The target is small ribosomal subunit protein bS20 from an Acidobacteriota bacterium, a protein that normally binds ribosomal RNA. Its site for the designed binder is a mostly helical surface, rich in arginine, with some nonpolar side chains and a short loop.

Target sequence: MPNVKSAEKRMRQNVRRRSNNRRRRSEMRTEIKRFRQLLSDKKVDDARDVLKGVYSVIDRTAQHGVIHSNTAARYKSRLAKHLNESAS

Starting sequence of the 91-residue minibinder: GDEDEAEKLMKKAFNAAMKALKAEKKDDPEKVKKLLEEAKDASDEEAVEILKELVSGDKKAKKLIKKMSEDQLEELAFAVATMAVLDPFPQ

This is the structural model for those sequences.
Amino acid sequence: MPNVKSAEKRMRQNVRRRSNNRRRRSEMRTEIKRFRQLLSDKKVDDARDVLKGVYSVIDRTAQHGVIHSNTAARYKSRLAKHLNESAS
Amino acid sequence: GDEDEAEKLMKKAFNAAMKALKAEKKDDPEKVKKLLEEAKDASDEEAVEILKELVSGDKKAKKLIKKMSEDQLEELAFAVATMAVLDPFPQ
């Protein structure tokens, strides 16, 4: 029989990790949506002001292993591109 | 350790899914456009369904996805959908 206590420990760790990851994804999704909405409303200066906070959420998400660093860098680059396209 | 193997699987799956998405964009761009519009407000569960549809024609991505837990699939789908939604749809 597999070690039941080891499997139970891993299951509890997975539950905490899954809950934290869902929260981080929700935060990131919310901040990206806010940024996109501001650009859609042509509020480019407001979008620029919130971008720093969006970067912070992306970086935290990467620090916790939900996305890896190369993906985080690509997200930030693409957000900056969206801002620049809207400002021209 | 186990965390290292999970990270390697996620990196392989992400790269395979992004490659499959690029191929599907060339093969059926209207399908991809529709799915990416759905992804903009997708829940975690909806994002997994969108991911599976986007990679349905790619054997490598499908094979890797079969190795993944539900939690891993939600993380992968989020990463792929977010990357694809942030990248302007080419001409």

All structures and changes in binding described here were computed from predicted interfaces, and none was measured.

One helical stretch of the site runs from target R17 to R36, followed by the loop at G65 to H68 and another helical stretch from N70 to H82. The starting binder lay against this surface mainly through its fifth helix, with further contacts from its first three. Each step was made on the baseline, meaning the best design up to that point, and was compared with it. Every change was in the binder.

The first step was K40->F, in the second helix, where the lysine had sat close to the like-charged target R36. Predicted affinity rose sharply, and this design became the baseline. F40 packed against target R29, I32 and K33 and made a backbone hydrogen bond with R29. Elsewhere, binder D44 lost a salt bridge to target R22, and binder L86 lost contact with target I32. The change probably both relieved repulsion and added packing, since the long carbon stems of arginine and lysine offer a good surface for an aromatic ring.

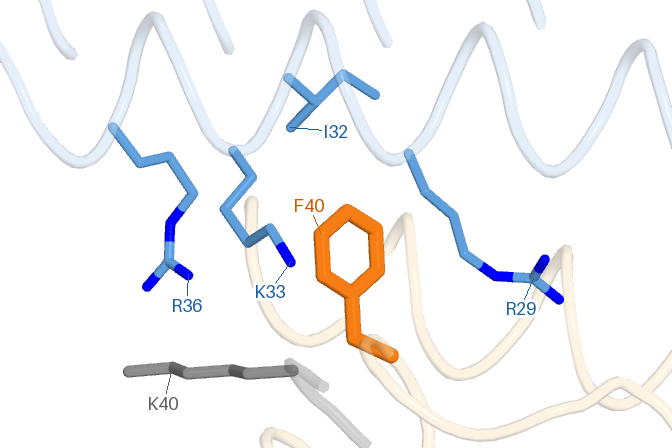
K40->F beside target R29, I32, K33 and R36, with the old side chain in gray, the new one in orange and target residues in blue. Throughout, dashed lines are the polar contacts of just the one model drawn; some don't hold up in repeat predictions, and the text doesn't count them.

The second step combined D44->Y + F78->Q + M83->A. Binder D44, in the third helix, had formed salt bridges with target R25 and R29. In the fifth helix, F78 had rested against target R25, M28, R29 and I67, and M83 against target R74 and Y75. The variant was far inferior by the score. It could not be placed reliably on the target, so its contacts are unknown. Giving up a charge partner and large nonpolar side chains together was probably too costly.

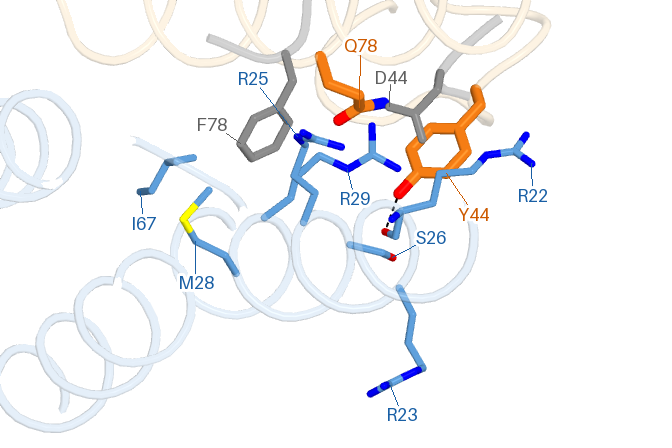
D44->Y and F78->Q, with target residues including R22, R25, M28, R29 and I67.

Next came E7->H + E75->F + F78->D. Binder E7, in the first helix, had touched target H68, while E75, in the fifth, had only grazed target R25, V66 and H68. F78 had occupied the patch around target M28 and I67. Predicted affinity fell steeply, again without a trustworthy bound arrangement. Burying an aspartate against nonpolar groups means stripping water from a charge, which is a plausible cause, although the other changes may have contributed.

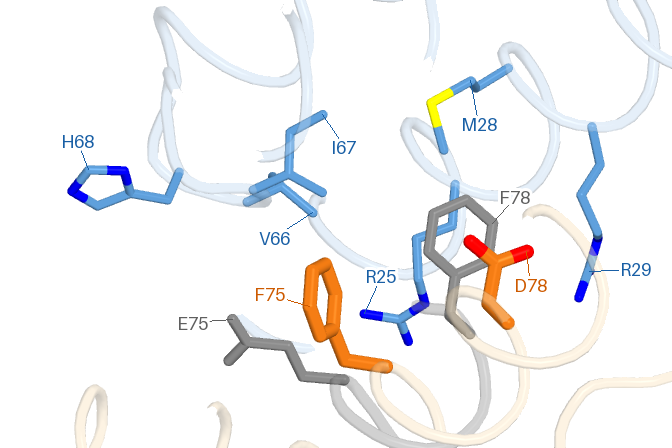
F78->D and E75->F, with target R25, M28, R29, V66, I67 and H68.

The fourth step was M10->E + D27->G + F40->K. Binder M10 and D27, both in the first helix, had no lasting contact with the target, whereas F40 had lain on target R29, I32 and K33. This design was much inferior by the score, and its position on the target was uncertain. Restoring the lysine presumably undid the earlier gain. The other changes might also have disturbed the binder's own fold, as glycine in particular tends to weaken helices.

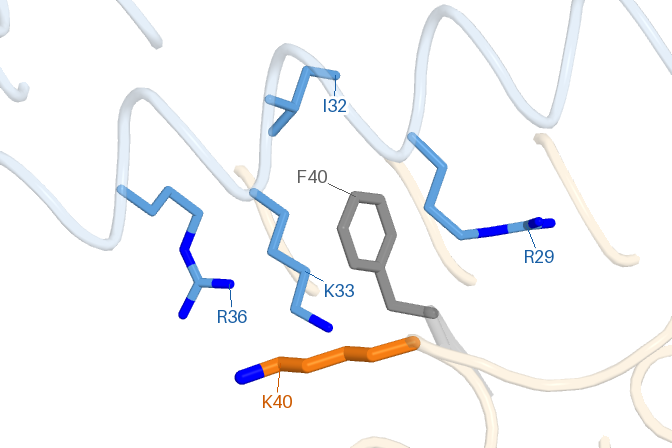
F40->K, with target R29, I32, K33 and R36.

In the fifth step, F78->A alone removed the ring that had touched target R25, M28, R29 and I67. Predicted affinity fell. The alanine only brushed R25 and R29 and no longer reached M28 or I67. Because nothing else was changed, the loss belongs to this position, and the likely reason is that a methyl group cannot cover the surface that the ring covered.

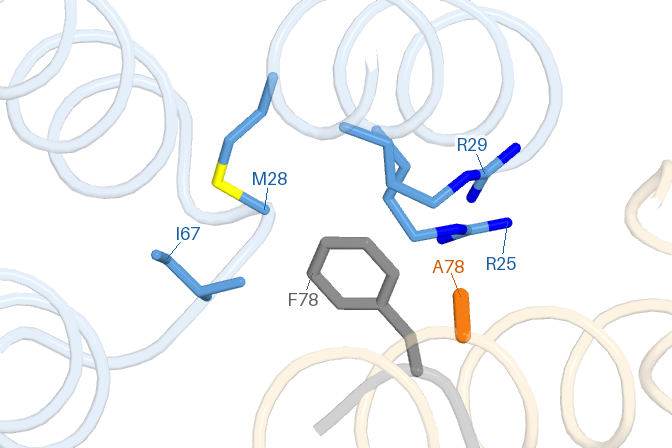
F78->A, with target R25, M28, R29 and I67.

The sixth step, E70->K + E74->K + F78->M, lay wholly in the fifth helix. Binder E70 had lightly touched target R18, E74 had formed salt bridges with target R18, R22 and R25, and F78 had held its usual patch. There was a large fall in predicted affinity, and no dependable complex emerged. Methionine is still nonpolar, so the lysines facing a cluster of arginines are the natural suspects, though their effect was not isolated.

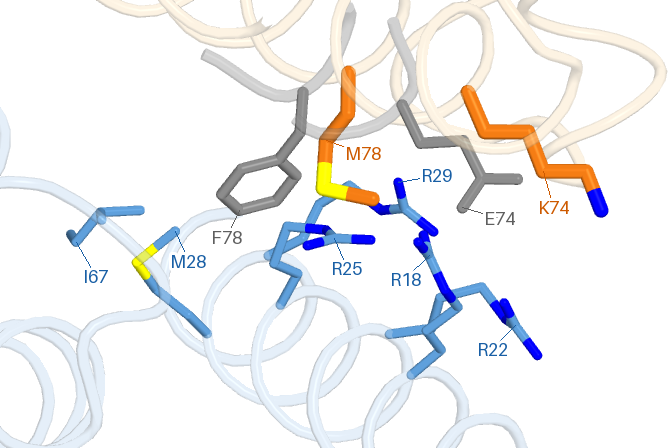
F78->M and E74->K, with target R18, R22, R25, M28, R29 and I67.

The seventh step, D44->W, replaced an aspartate that had packed against target R22 and R25 and paired its charge with R25 and R29. The result was inferior by the score. Tryptophan spread across target R22, R25, S26 and R29, and backbone hydrogen bonds appeared between binder A42 and target R29 and between binder V85 and target R36. The broader contact apparently did not repay the lost salt bridges.

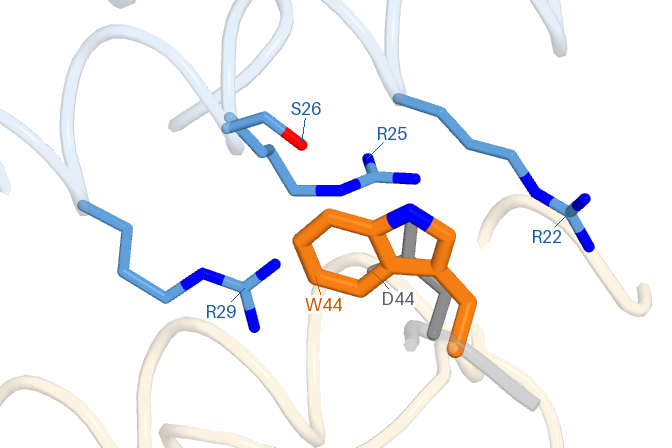
D44->W, with target R22, R25, S26 and R29.

In the eighth step, L86->I altered a leucine at the end of the fifth helix that had nestled against target Y75, R78 and L79. Predicted affinity fell. Isoleucine kept those neighbors, reached target I32 and made a backbone hydrogen bond with target H82, so the contacts do not explain the result. One possibility is that a side chain branched next to the backbone suited the helix less well.

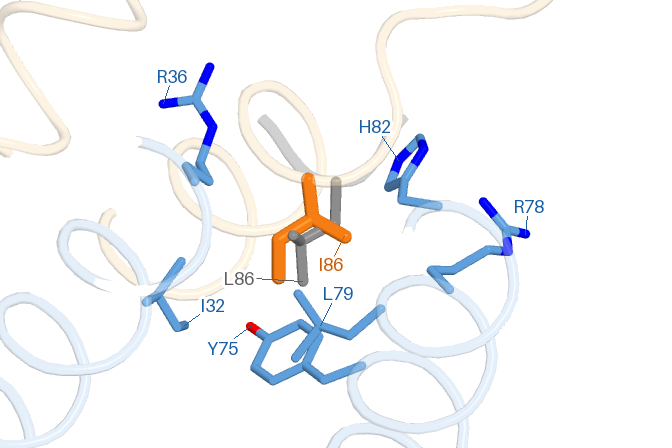
L86->I, with target I32, R36, Y75, R78, L79 and H82.

The ninth step joined F78->W + M83->I + D87->R. Binder F78 had covered the patch around target M28, M83 had touched target R74 and Y75, and D87, in the loop after the fifth helix, had skimmed target H82. By the score, the variant was far inferior. Tryptophan kept target R25 and R29 but missed M28 and I67, isoleucine met target R74 and R78 but not Y75, and the new arginine sat near target R78. Poorer nonpolar packing and charge repulsion probably outweighed the polar contacts gained by binder A42 and D44.

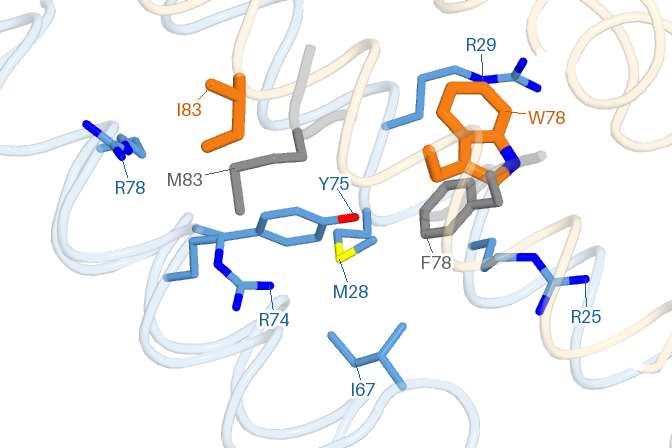
F78->W and M83->I, with target R25, M28, R29, I67, R74, Y75 and R78.

The tenth step was F78->N + A79->Y + T82->Y. Alongside F78 on its patch, binder A79 had made a backbone hydrogen bond with target Y75, and binder T82 had leaned on the same tyrosine. Predicted affinity fell a long way. Binder Y79 touched target T71 and Y75 and hydrogen bonded to R74, while binder Y82 reached target M28, I32 and Y75. However, N78 retained only target R25, and binder L86 lost target L79. The added rings seemingly could not stand in for the one removed.

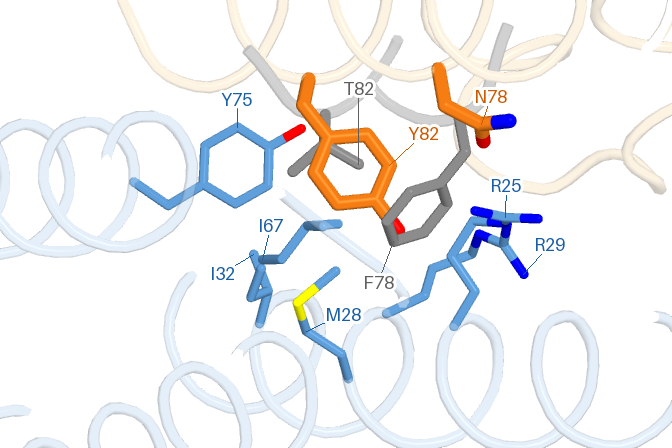
F78->N and T82->Y, with target R25, M28, R29, I32, I67 and Y75.

The eleventh step applied A6->D + E75->N + D87->E to the baseline, which still carried only K40->F. Binder A6 had no regular target partner, E75 had grazed target R25, V66 and H68, and D87 had just reached target H82. The design was far superior by the score and became the baseline, with all three changes carried forward. D6 made no lasting contact, N75 hydrogen bonded to target R25 and packed against V66, and E87 formed a salt bridge with target R78. Binder K11 and F14 settled onto target H68 and T71, and binder D44 traded its salt bridge with target R29 for one with R22. A short, neutral amide may fit beside the target loop better than glutamate, but this step alone could not assign the credit.

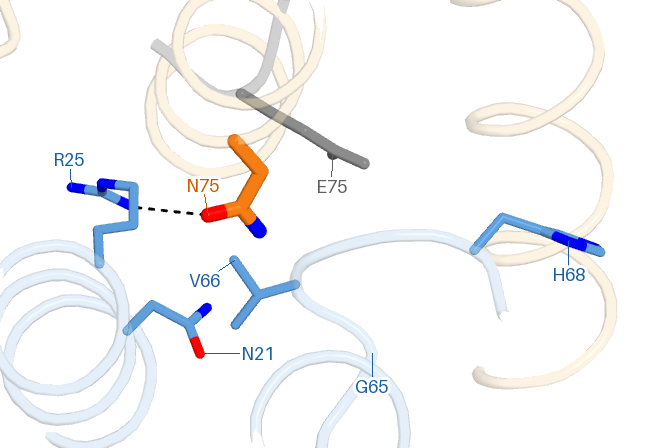
E75->N, with target N21, R25, G65, V66 and H68.

The twelfth step, N75->F, exchanged the asparagine that had bonded to target R25 and touched V66. Predicted affinity fell sharply. Phenylalanine lay against both residues but could not supply the hydrogen bond. Binder F14 also left target T71, although binder D44 regained its salt bridge to target R29. The position appears to favor a compact polar group, and the bulky ring may have shifted the first helix away from the target.

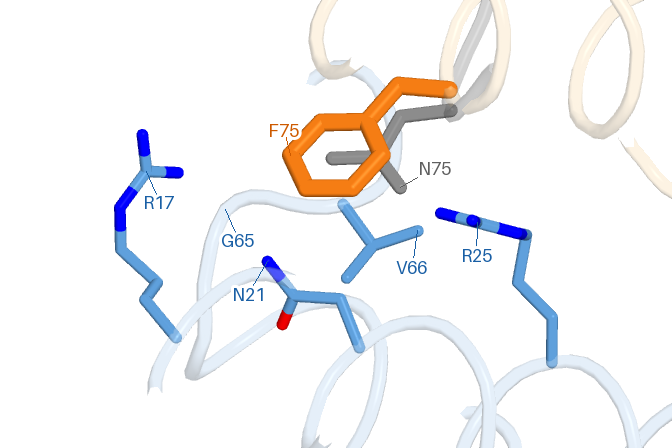
N75->F, with target R17, N21, R25, G65 and V66.

In the thirteenth step, D27->K reversed the charge of a first-helix residue with no persistent target contact. Predicted affinity was essentially unchanged, and the baseline was kept. The lysine found no partner either, which suggests that charge matters little at this position away from the interface.

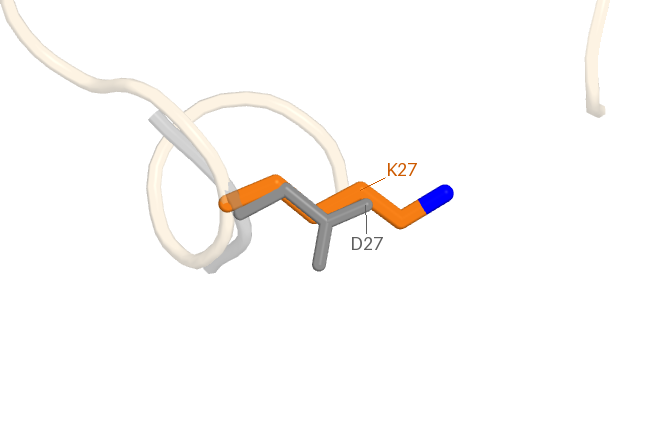
D27->K, with no target residue near enough to be drawn.

The fourteenth step was K11->R + F14->R + D44->T. Binder K11 had touched target H68, F14 had touched target T71, and D44 had formed salt bridges with target R22 and R25. The variant proved inferior by the score. Binder R14 hydrogen bonded to target T71, but binder R11 made no stable contact and T44 only brushed the two target arginines. Binder E7 also lost target H68, and binder F78 lost target R29. The missing acid at position 44 is a likely contributor, consistent with the tryptophan result, though looser packing may share the blame.

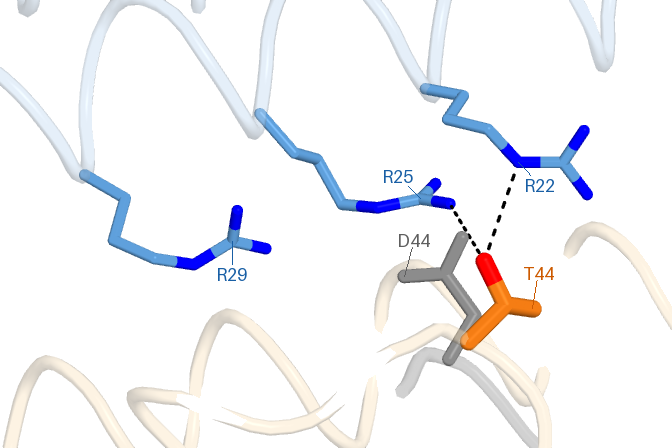
D44->T, with target R22, R25 and R29.

The fifteenth step, V85->E, changed a fifth-helix valine that had been in glancing contact with target R36. Predicted affinity fell. The glutamate packed against R36 and formed a salt bridge with it, so the contacts offer no explanation. Perhaps the ion pair did not repay the cost of partly removing water from both charges.

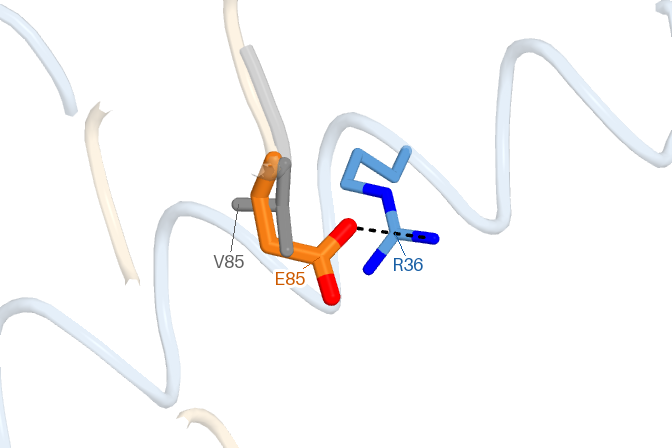
V85->E, with target R36.

The sixteenth step combined E7->D + N75->Q + F78->N. Binder E7 had touched target H68, N75 had engaged target R25 and V66, and F78 had covered target R25, M28, R29 and I67. This design was greatly inferior by the score. D7 kept its contact, but the longer Q75 lost the hydrogen bond and only skimmed its neighbors. N78 touched target R25 and hydrogen bonded to R29 while leaving M28 and I67. Binder K11 and F14 lost their contacts, and D44 switched from target R22 to R29. Either fifth-helix change could have caused much of the loss.

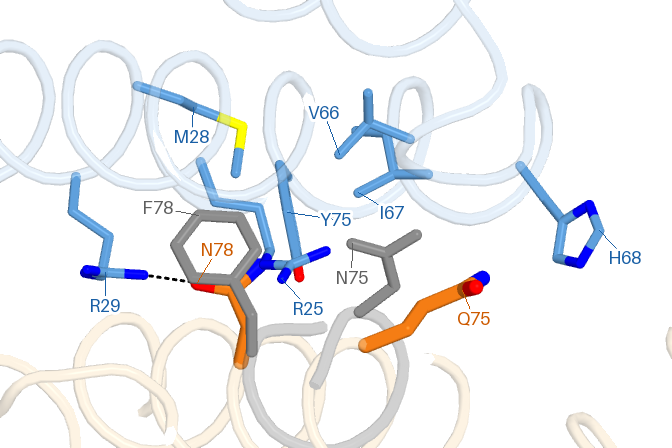
F78->N and N75->Q, with target R25, M28, R29, V66, I67, H68 and Y75.

In the seventeenth step, E87->D shortened the acid paired with target R78, restoring the starting residue. The two designs were about level by the score, and E87 stayed in the baseline. Aspartate made the same packing contact and salt bridge. The large gain of the eleventh step therefore probably owed little to D87->E. The contacts point instead to E75->N, although A6->D was never tested separately.

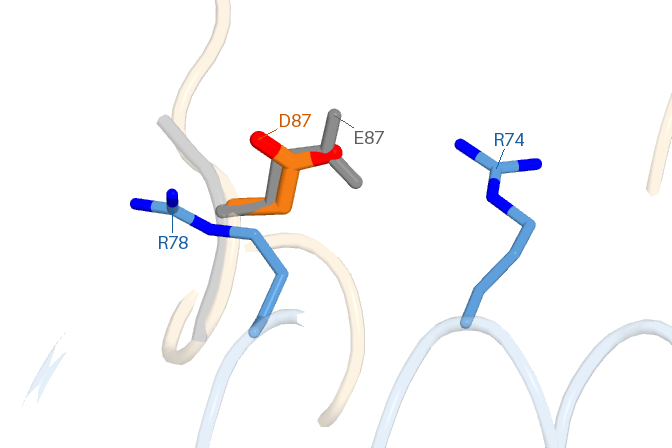
E87->D, with target R74 and R78.

The eighteenth step was K59->E, at a fourth-helix position that had not regularly met the target. Predicted affinity held about steady, and the change was not kept. Glutamate likewise stayed out of contact, so extra negative charge away from the site seemed to bring no benefit, even against so basic a target.

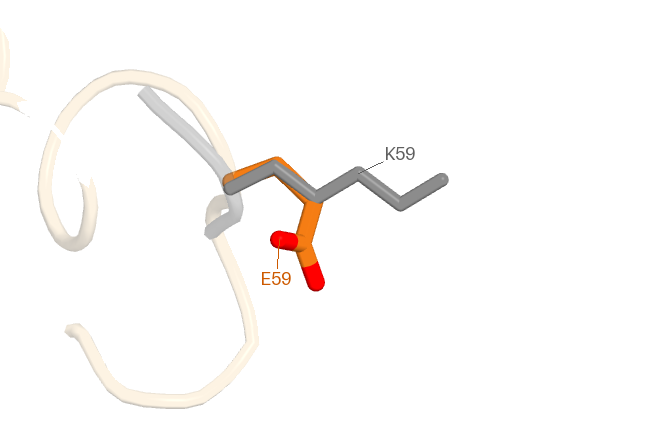
K59->E, with no target residue close enough to appear.

The nineteenth step made F78->N by itself, replacing the ring that had lain on target R25, M28, R29 and I67. Predicted affinity fell steeply. Asparagine touched R25 and hydrogen bonded to R29, and binder D44 gained a salt bridge to that same R29. However, position 78 no longer reached target M28 or I67, and binder K11 and F14 came away from target H68 and T71. Alanine and tryptophan had also missed M28 and I67, which suggests that this position depends on the shape of phenylalanine as well as its nonpolar character.

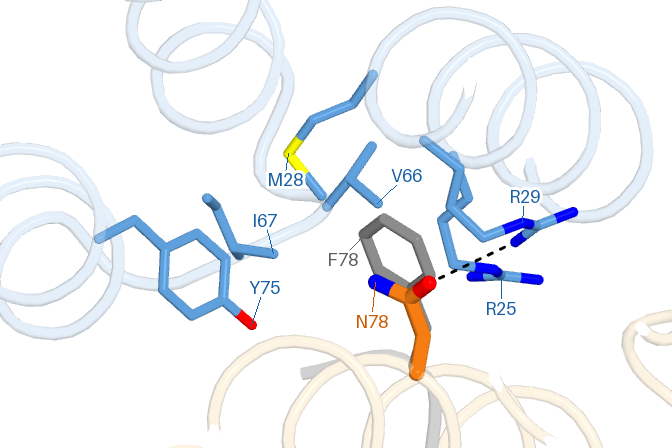
F78->N, with target R25, M28, R29, V66, I67 and Y75.

The best design overall was the baseline from the eleventh step, carrying A6->D + K40->F + E75->N + D87->E. It was far superior to the starting design by the score, and its interface was predicted with confidence.

Final sequence: GDEDEDEKLMKKAFNAAMKALKAEKKDDPEKVKKLLEEAFDASDEEAVEILKELVSGDKKAKKLIKKMSEDQLENLAFAVATMAVLEPFPQ

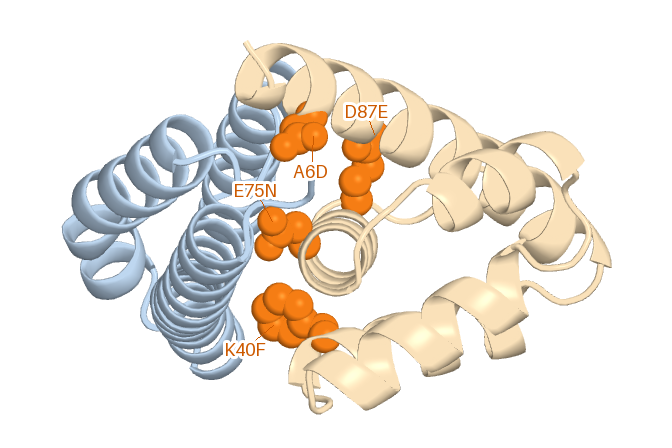
The whole final complex, with the target in pale blue, the binder in pale orange and the side chains that differ from the start as orange spheres.

Against this target, the predictions favor well-fitted nonpolar side chains bordered by acids. They favor phenylalanine at binder position 78, reaching target M28 and I67, and another at position 40, lying on target R29, I32 and K33. Leucine is preferred to isoleucine at position 86, where it joins binder T82 and M83 around target Y75. At position 75, the favored residue is a compact asparagine that hydrogen bonds to target R25 beside the loop.

Around this core, the best model pairs binder D41 with target K33, D44 with target R22 and R25, and E74 with target R18 and R25. Either acid at position 87 serves for target R78, and the first helix rests on target H68 and T71. The predictions disfavor replacing either phenylalanine at 40 or 78, enlarging position 75, removing the acid at 44, or placing positive charge beside the target's arginines. They also give no reason to add contacts for their own sake, since a broader footprint or an extra salt bridge sometimes came with lower predicted affinity.